Target, the YecA family protein from Cellvibrionales (possibly one domain of it): MRVNFSELQSFVYELGAQVSPSAFHGFVSGRVTCDPLSIDRLQEVSKKWLALSQDWTSEHEDQFTRFILSVLKNIEDPDFIFIPILPEEGIPLSERLNALGEWCGNYVSGFAEGLRKDFRLTDDASEALEDLSSIAKISLEFDENGERDYVELIEYIRVAVQLIYADLNSTTKRLH
Starting binder, a 77-residue minibinder: HLSPRERFRIERRQIRDIIFKLLSNPSGSSSSSSEDNEERAERVQEIIEFLEDLLENGDLGEEQRELIEALIEVLQQ

Computed backbone of the complex, before any changes:
Amino acid sequence: MRVNFSELQSFVYELGAQVSPSAFHGFVSGRVTCDPLSIDRLQEVSKKWLALSQDWTSEHEDQFTRFILSVLKNIEDPDFIFIPILPEEGIPLSERLNALGEWCGNYVSGFAEGLRKDFRLTDDASEALEDLSSIAKISLEFDENGERDYVELIEYIRVAVQLIYADLNSTTKRLH
Amino acid sequence: HLSPRERFRIERRQIRDIIFKLLSNPSGSSSSSSEDNEERAERVQEIIEFLEDLLENGDLGEEQRELIEALIEVLQQ
């Protein structure tokens, strides 16, 4: 099942967190790309990231589980269906670019949180992560090619995430 | 069908100029300061300290060092 921007926005709002859906999706995506976690552990990590001290209801836990399974399914899909959760196309381009930058910055942050001292990355994966870091800093001002550039950035992000995930998980399938 | 690495290399070649243009745009610059949560800031600082420890005490190659420095730079925004 695929979770969309509206569903994630409602979830984050109901929890009382003051983060955008794109930032949260970016964080979770980066965290699971770097190092797979059990659902329970990823829920624990997400509660800390959202800075929430209250217990989640069983409905919040179910919503989170569906969200996590969607992220994992999309990232693993051989047909490359993973896509960042971003505002709808009717939203002004500068706001969509801001969300894209937030997504990339939080992806990098989630990935960094998962790093271990013995980490190994291919040159391509390192380059991909550096590019995502650069996209997190882009200007919100665009020329006449702005809409086209936005689409191209999304396509690159999809491919970069797939490459990073494949490289980190292709040497051997991780137990558990 | 192209492998993930082949797709990555093709797309990267095409995106480099777009990224460079948007980082160098003379009409504006990206600015992000949406974070006010004190607990999240503490976690980010812990990650930064871990990465800085890797730079000082890790057995890092050149590319790993450049990546870690880029990650720290993003986190410090």
């Amino acid at each position: 099942m695929r979770v969309n921007f509206s569903e994630l926005q409602s979830f984050v709002y109901e929890l009382g967190a003051q983060v955008s859906p794109s930032a949260f999706h970016g964080f979770v995506s980066g965290r699971v790309t770097c190092d797979p976690l059990s659902i329970d552990r990823l829920q624990e990590v997400s509660k800390k990231w959202l800075a929430l001290s209250q217990d989640w209801t069983s409905e919040h836990e179910d919503q989170f589980t569906r969200f996590i399974l969607s992220v994992l399914k999309n990232i693993e899909d051989p047909d490359f269906i993973f896509i960042p959760i971003l505002p709808e196309e009717g939203i002004p381009l500068s706001e969509r670019l801001n969300a894209l930058g937030e997504w990339c910055g939080n992806y990098v942050s989630g990935f960094a949180e998962g790093l271990r001292k013995d980490f190994r990355l291919t040159d391509d994966a390192s380059e991909a992560l550096e590019d995502l870091s650069s996209i997190a800093k882009i200007s919100l001002e665009f020329d006449e090619n702005g809409e086209r550039d936005y689409v191209e950035l999304i396509e690159y992000i999809r491919v970069a995430v797939q490459l990073i995930y494949a490289d980190l998980n292709s040497t051997t399938k991780r137990l558990h | 069908h192209l492998s993930p690495r082949e797709r990555f290399r093709i797309e990267r070649r095409q995106i480099r100029d777009i990224i460079f243009k948007l980082l160098s745009n003379p009409s504006g610059s990206s600015s992000s300061s949406s974070e006010d949560n004190e607990e999240r800031a503490e976690r980010v600082q812990e990650i930064i300290e871990f990465l800085e420890d890797l730079l000082e005490n890790g057995d890092l190659g050149e590319e790993q060092r450049e990546l870690i420095e880029a990650l720290i730079e993003v986190l410090q925004q």

Every structure and every change in binding described here was computed by a model that scores predicted interfaces; nothing was measured.

The site on the target is largely helical. One part is acidic, with Asp124, Glu127, Asp131, Asp149, Glu152 and Asp167 lying around a greasy strip of Tyr156, Val159, Ala160 and Leu163. Beyond it lie Ser134, Ile135, Lys137 and Ile138, then a loop running from Ser139 to Asp143. A further surface includes Ala112, Glu113, Leu115, Lys117 and Phe119. In the starting model, binder helix 1 covered the acidic part, the strip and the Ser139 end, while helices 2 and 3 covered the remainder. Each variant below was built on the best design so far, called the parent.

### Variant 1

Lys21Met and Leu23Glu fell in helix 1, and Gly28Ser in the following loop. Lys21 had formed salt bridges with target Asp143 and Asp149, Leu23 had packed against Ser134, Lys137 and Ile138, and Gly28 had touched nothing steadily. With all three introduced into the binder, binding to the target was predicted to stay about the same, and the parent was kept. Met21 now lay against Phe142, and Glu23 hydrogen-bonded to Ser134. These new contacts may have offset the lost salt bridges and greasy packing.

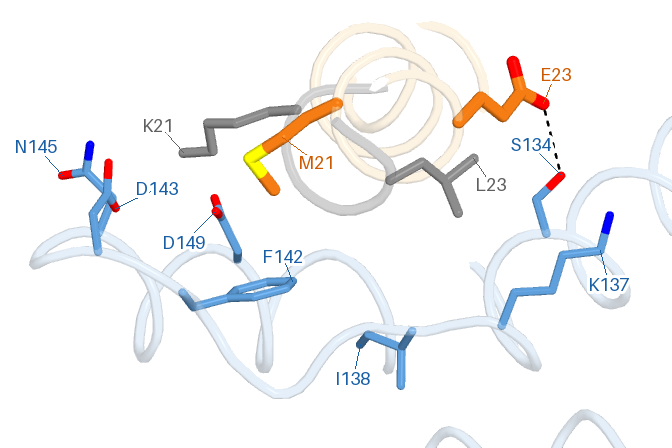
Close-up of Leu23Glu and Lys21Met near target Ser134, Lys137, Ile138, Phe142, Asp143, Asn145 and Asp149, with the old side chains gray, the new ones orange and the target's residues blue. In every panel, a dashed line is a polar contact in that particular model; the discussion ignores those that don't recur across predictions.

### Variant 2

Ile15Leu changed a helix 1 residue that had packed on target Glu152, Leu153 and Tyr156. Ser27Asp and Ser30Asp changed loop residues without steady contacts. Predicted binding by this variant trailed that of the parent by a wide margin, so the parent stood. Leu15 kept Tyr156 and reached Asp131, but left Glu152 and Leu153; Asp27 only grazed Ser139. Leucine and isoleucine are equally greasy, so the contacts do not account for so large a drop.

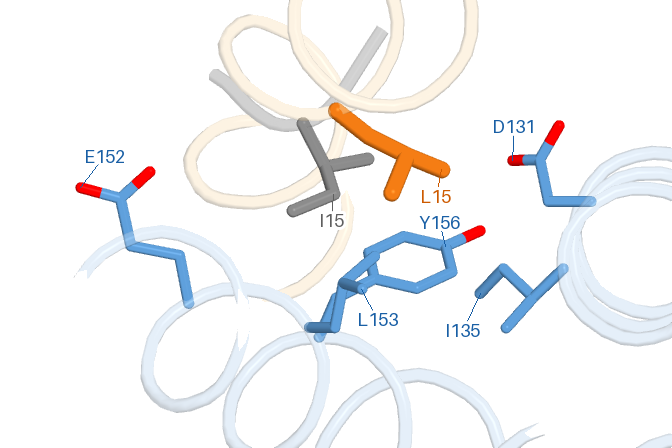
Close-up of Ile15Leu beside target Asp131, Ile135, Glu152, Leu153 and Tyr156.

### Variant 3

Glu11Ile, in helix 1, replaced an acid that sat close to target Glu152 and packed on Val159. In helix 2, Glu39Tyr replaced a residue grazing Ala51, and Arg43Tyr one packed on Lys48 and Trp49. When the three were applied, the strength of contact with the target was expected to persist nearly unchanged. The parent was retained. Ile11 packed on Glu155, Tyr156 and Val159, while Tyr43 added Phe27 and a hydrogen bond to Glu113. Why these extra contacts brought no predicted gain is unclear.

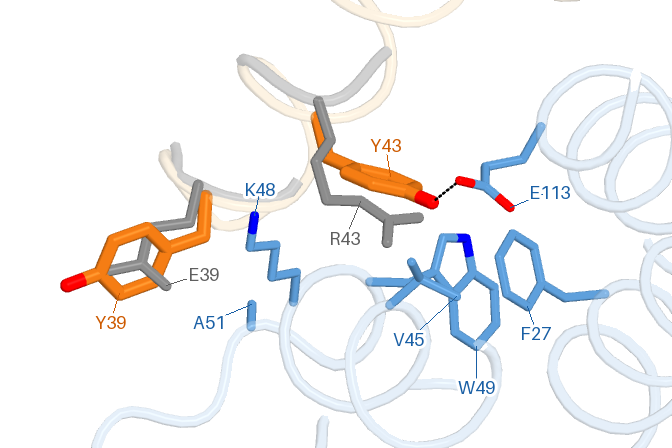
Close-up of Arg43Tyr and Glu39Tyr near target Phe27, Val45, Lys48, Trp49, Ala51 and Glu113.

### Variant 4

Three helix 1 positions changed: Arg5Glu, Arg9Glu and Ile19Tyr. Arg5 had bridged target Asp124 and Asp167 while packing on Leu163, Arg9 had bridged Asp124, and Ile19 had packed on Asp131 and Ile135. Note on this combination: predicted binding went down, and the parent was unchanged. Glu5 kept only Leu163, Glu9 sat near Asp124 with the same charge, and Tyr19 hydrogen-bonded to Asp131 but left Ile135. Placing acids against an acidic surface probably contributed, though the three effects were not separated.

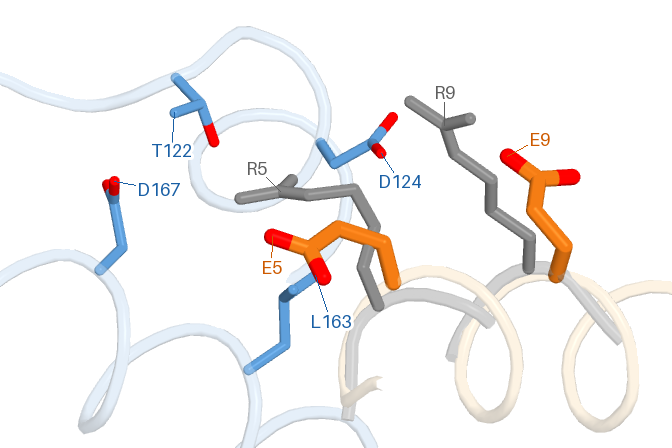
Close-up of Arg5Glu and Arg9Glu near target Thr122, Asp124, Leu163 and Asp167.

### Variant 5

Leu23Ala shortened the helix 1 residue packed on target Ser134, Lys137 and Ile138. In helix 2, Ile47Val trimmed a side chain resting on Ala112 and Glu113, and Leu54Gln replaced one resting on Lys117. With these introduced, binding to the target was predicted to stay about the same, leaving the parent in place. Ala23 merely brushed Ser134 and Gln54 had only slight contact with Lys117 and Asp118, but Val47 held both of its neighbours. The model apparently tolerated less greasy contact at these edges.

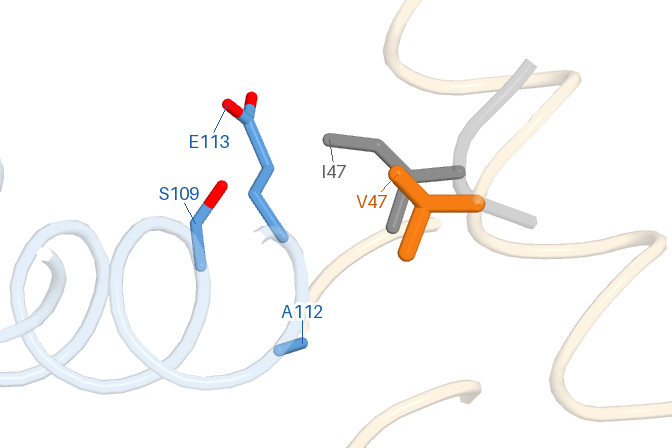
Close-up of Ile47Val beside target Ser109, Ala112 and Glu113.

### Variant 6

Arg5Leu removed the residue bridging target Asp124 and Asp167. Glu11Lys reversed the charge beside Glu152, and Arg40Met, in helix 2, replaced an arginine with slight contact to Val19 and Trp49. Predicted binding by this variant trailed that of the parent, which was kept. Leu5 packed on Asp124, Lys11 formed a salt bridge with Glu152, and Met40 packed on Trp49. The new bridge did not rescue the combination; losing the charge pairing of Arg5 is one possible reason.

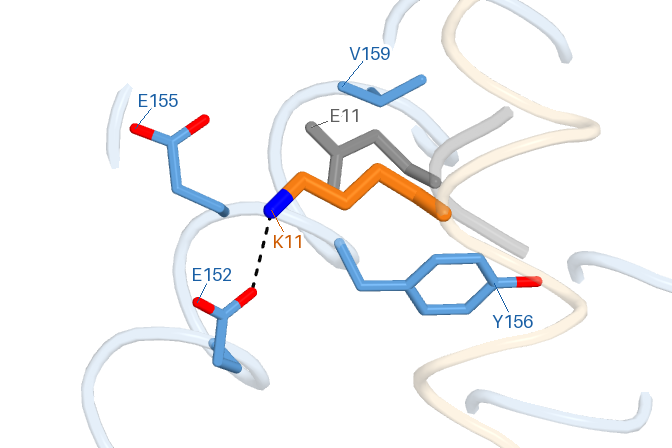
Close-up of Glu11Lys near target Glu152, Glu155, Tyr156 and Val159.

### Variant 7

Arg5Glu was tried again, with Leu22Ala in helix 1 and Phe50Leu in helix 2. Leu22 had packed on target Ile138, its backbone paired with that of Ser139; Phe50 had packed on Leu115, Arg116 and Lys117. When the three were applied, contact with the target was expected to weaken, and the parent remained. Glu5 scarcely met Asp124 and Leu163, Ala22 kept both its contacts, and Leu50 just grazed Ala112. The lost positive charge at position 5 may again have mattered, but the smaller side chains could have contributed.

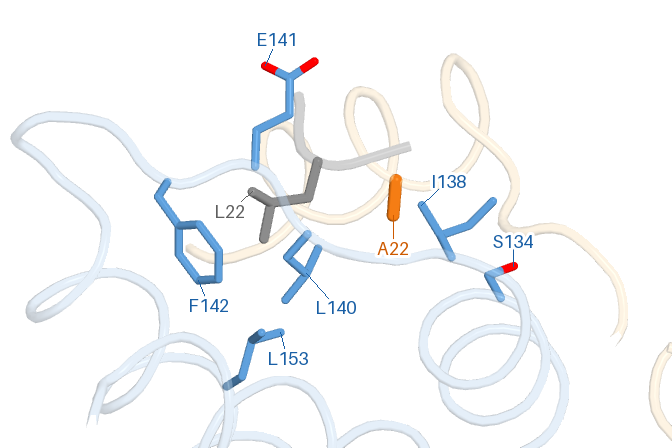
Close-up of Leu22Ala near target Ser134, Ile138, Leu140, Glu141, Phe142 and Leu153.

### Variant 8

Asn25Met and Gly28Glu changed the loop after helix 1, and Ile47Val returned in helix 2. Asn25 had only skimmed target Ser139 and Glu141, Gly28 had no steady contact, and Ile47 lay on Ala112 and Glu113. Note on this combination: predicted binding went up, and all three substitutions were carried into the new parent. Met25 packed on Glu141 and Phe142, the backbone of Glu28 paired with that of Leu140, and Val47 kept its contacts. The larger, greasier residue at 25 plausibly helped by covering Phe142.

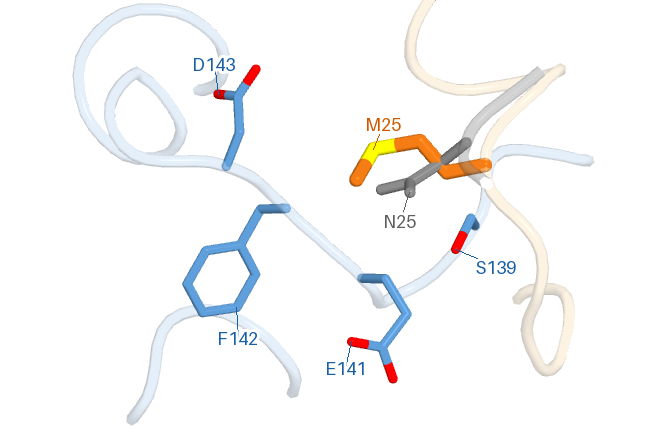
Close-up of Asn25Met near target Ser139, Glu141, Phe142 and Asp143.

### Variant 9

Phe8Ile and Glu11Asn altered helix 1, and Arg40Val helix 2. Phe8 had packed on target Asp124, Ala128, Tyr156, Ala160 and Leu163, Glu11 had packed on Val159 near Glu152, and the side chain of Arg40 had hydrogen-bonded to the backbone of Trp49. With these introduced, binding to the target was predicted to stay about the same; the parent did not change. Ile8 held Tyr156, Val159 and Ala160, Asn11 had no steady contact, and Val40 made only light contact. A smaller greasy residue at 8 seemingly sufficed.

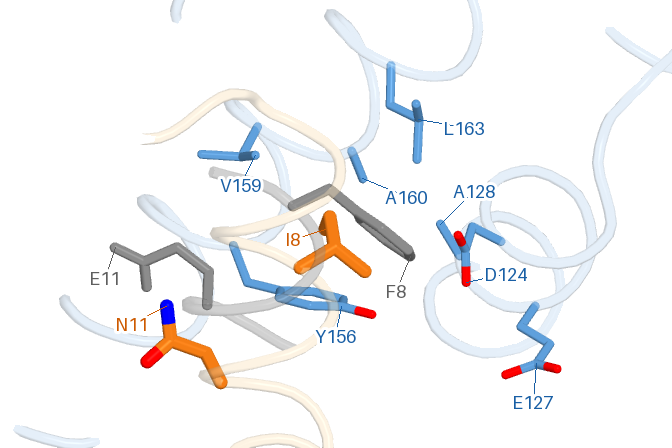
Close-up of Phe8Ile and Glu11Asn near target Asp124, Glu127, Ala128, Tyr156, Val159, Ala160 and Leu163.

### Variant 10

Arg7Leu and Phe8Val changed helix 1, and Asp36Pro changed a helix 2 residue without steady contact. Arg7 had packed on target Phe80 and Val159 with Arg158 nearby, while Phe8 had spanned Asp124, Ala128, Tyr156, Ala160 and Leu163. Predicted binding by this variant surpassed that of the parent, and all three substitutions were carried forward. Leu7 kept Phe80 and Val159, Val8 packed on Tyr156, Val159 and Leu163, and Pro36 touched nothing steadily. Removing a positive charge near Arg158 may have helped.

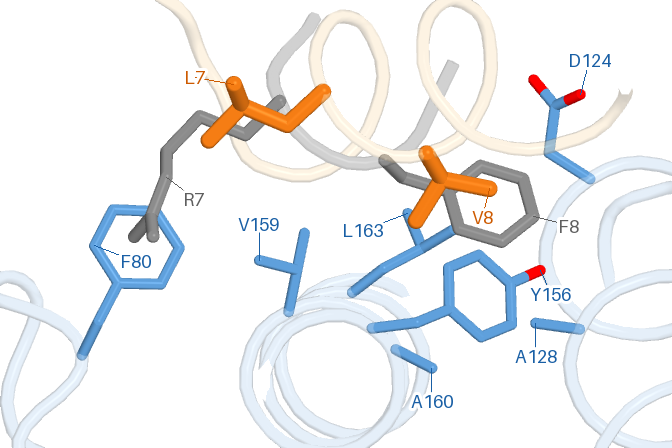
Close-up of Phe8Val and Arg7Leu near target Phe80, Asp124, Ala128, Tyr156, Val159, Ala160 and Leu163.

### Variant 11

Pro26Gly changed a loop residue skimming target Ser139 and Glu141. In helix 2, Glu42Arg changed a residue without steady contact, and Leu54Val one packed on Lys117. When the three were applied, contact with the target was expected to weaken, so the parent was kept. Gly26 and Arg42 behaved as their predecessors had, while Val54 lay only lightly against Lys117 and Phe119. The smaller side chain at 54 is a possible cause, but the contacts do not settle it.

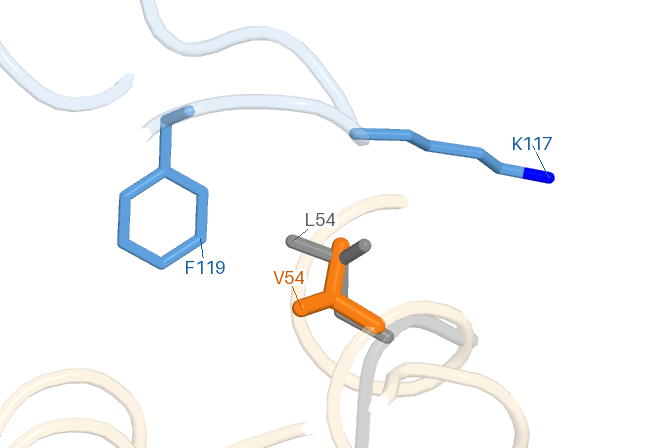
Close-up of Leu54Val beside target Lys117 and Phe119.

### Variant 12

Val8Tyr, Met25His and Val47Gln revisited three positions. Val8 had packed on target Tyr156, Val159 and Leu163, Met25 on Glu141 and Phe142, and Val47 on Ala112 and Glu113. Note on this combination: predicted binding went up, and all three joined the new parent. The modelled pose shifted. The Tyr8 side chain hydrogen-bonded to Glu127, Tyr156 and the backbone of Asp124 and Ala128, and packed along the strip. His25 kept its neighbours, and the Gln47 side chain bonded to the backbone of Gly105. Polar groups that could also pack may have helped, though the shift obscures each contribution.

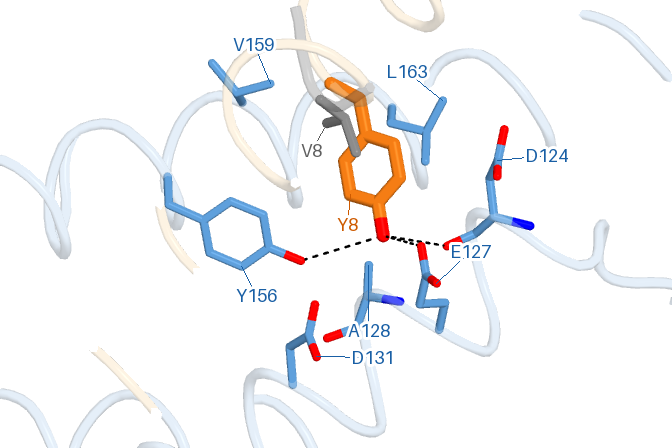
Close-up of Val8Tyr near target Asp124, Glu127, Ala128, Asp131, Tyr156, Val159 and Leu163.

### Variant 13

Tyr8Val removed the tyrosine with its hydrogen bonds and broad packing. Pro26Gly changed the residue skimming target Ser139 and Glu141, and Arg40Val one that now packed on Leu140 and hydrogen-bonded through its side chain to the backbone of Lys137. With these introduced, binding to the target was predicted to stay about the same, and the parent was retained. Val8 held Tyr156, Val159 and Leu163, Gly26 changed little, and Val40 packed on Lys137 and Leu140. The remaining greasy contacts may have been enough, so Tyr8 looked helpful at most, not essential.

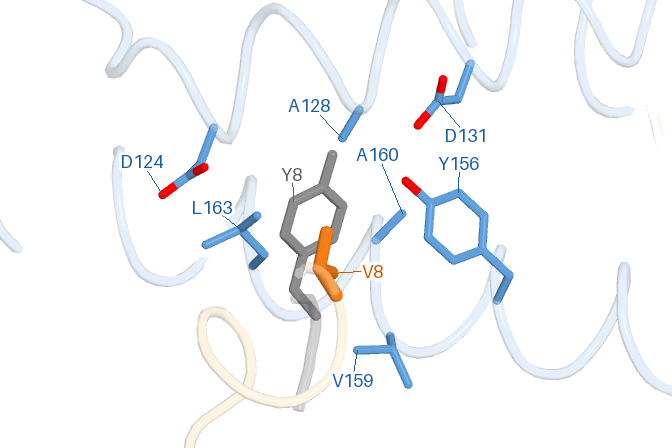
Close-up of Tyr8Val near target Asp124, Ala128, Asp131, Tyr156, Val159, Ala160 and Leu163.

### Variant 14

Arg9Thr removed a salt bridge to target Asp124, Pro26Gly recurred in the loop, and Phe50Thr replaced a helix 2 residue packed on Phe27, Trp49, Ser109 and Glu113. Predicted binding by this variant resembled that of the parent, which stayed as it was. Thr9 made no steady contact, Gly26 just met Ser139, and Thr50 only grazed Ser109 and Glu113. Why losing so much contact cost so little is not evident from the model.

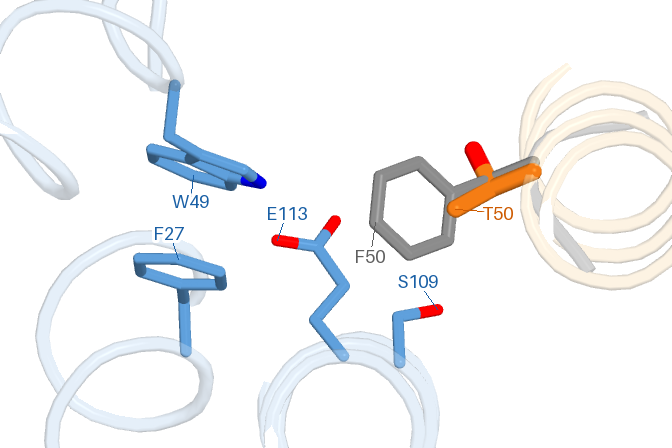
Close-up of Phe50Thr near target Phe27, Trp49, Ser109 and Glu113.

### Variant 15

Ile19Met and Leu22Tyr changed helix 1, and Arg43His helix 2. Ile19 had packed on target Asp131 and Ile135, and Leu22 on Ile138. The Arg43 side chain had hydrogen-bonded to Asn98 and to the backbone of Asn98, Gly101 and Ala136. When the three were applied, contact with the target was expected to weaken greatly; the parent stood. The pose shifted. Met19 kept its neighbours, Tyr22 gained hydrogen bonds to Asp143 and Asp149, but His43 only brushed Lys48, Trp49 and Glu113. Losing the hydrogen bonds of Arg43 is a likely contributor.

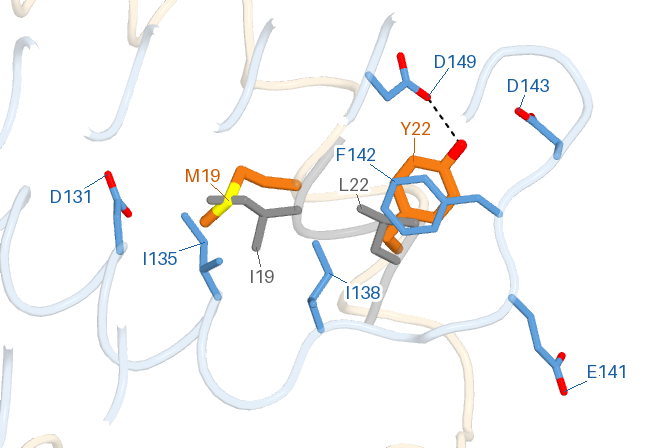
Close-up of Leu22Tyr and Ile19Met near target Asp131, Ile135, Ile138, Glu141, Phe142, Asp143 and Asp149.

### Variant 16

Leu60Met changed a loop residue packed on target Leu115. In helix 3, Val74Asn and Leu75Gln replaced residues packed on Glu130, Ser133 and Ser134, and on Ser133 and Lys137, respectively. Note on this combination: predicted binding went down, and the parent was unchanged. Met60 barely met Lys117 and Gln75 had only faint contacts, although the Asn74 side chain hydrogen-bonded to Ser133, Ser134 and the backbone of Glu130. Lost greasy packing may have outweighed those bonds.

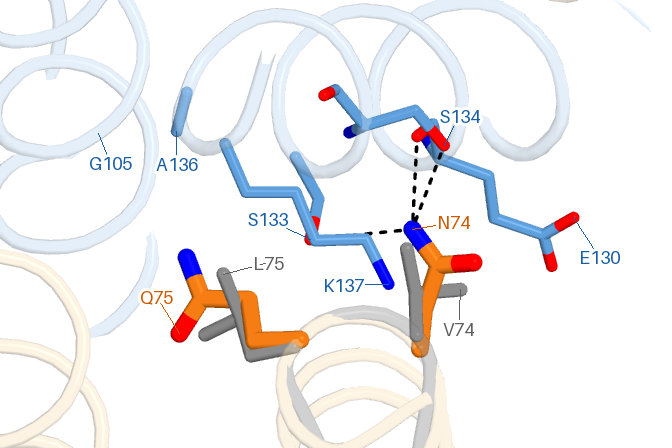
Close-up of Val74Asn and Leu75Gln near target Gly105, Glu130, Ser133, Ser134, Ala136 and Lys137.

### Variant 17

Leu54Ile changed a helix 2 residue packed on target Ala112 and Glu113, Gly61Pro a loop residue grazing Lys117, and Ile68Leu a helix 3 residue packed on Ala112 and Leu115. With these introduced, binding to the target was predicted to stay about the same, and the parent was kept. Ile54 held both neighbours, Pro61 packed on Lys117, and Leu68 kept Leu115 alone. Exchanging greasy residues of similar size probably altered little.

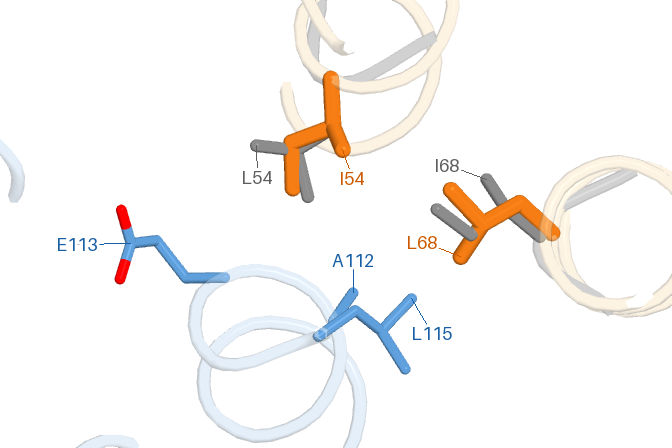
Close-up of Leu54Ile and Ile68Leu near target Ala112, Glu113 and Leu115.

### Overall best and lessons

The best design was variant 12, which carried Arg7Leu, Phe8Tyr, Asn25His, Gly28Glu, Asp36Pro and Ile47Gln relative to the start. Its binding was predicted to be far better than the start's, with a confident modelled interface; real binding remains untested.

Final binder: HLSPRELYRIERRQIRDIIFKLLSHPSESSSSSSEPNEERAERVQEQIEFLEDLLENGDLGEEQRELIEALIEVLQQ

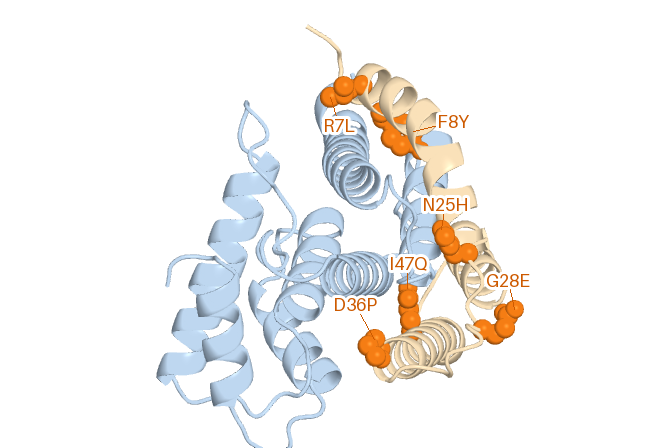
The whole final complex, with the target pale blue, the binder pale orange and the side chains that differ from the start shown as orange spheres.

The predictions favor a binder whose helix 1 sets positive charge against the target's acidic patch. All three variants that removed Arg5 fell, though always in company. Arg9 appeared replaceable by threonine, whereas glutamate there accompanied a loss. Position 8 needs a side chain that packs on Tyr156 and Val159; valine, isoleucine, phenylalanine and tyrosine all served. Leucine suits position 7, near Arg158.

Ile15, Ile19 and Leu22 are best left greasy and unchanged, since every combination altering them fell, even where contacts survived. At position 25, a side chain that covers Phe142 is favored. In helix 2, glutamine at 47 and arginine at 43 suit the final pose through hydrogen bonds to the target's backbone, and in helix 3, Val74 and Leu75 are better kept greasy.

The things to avoid are acids facing Asp124 and polar replacements that give up packing at the helix 3 end. Positions 11, 23, 40 and 50 tolerated several changes, so they offer room for variation. Because substitutions were always tested in threes, these remain leanings, not proofs.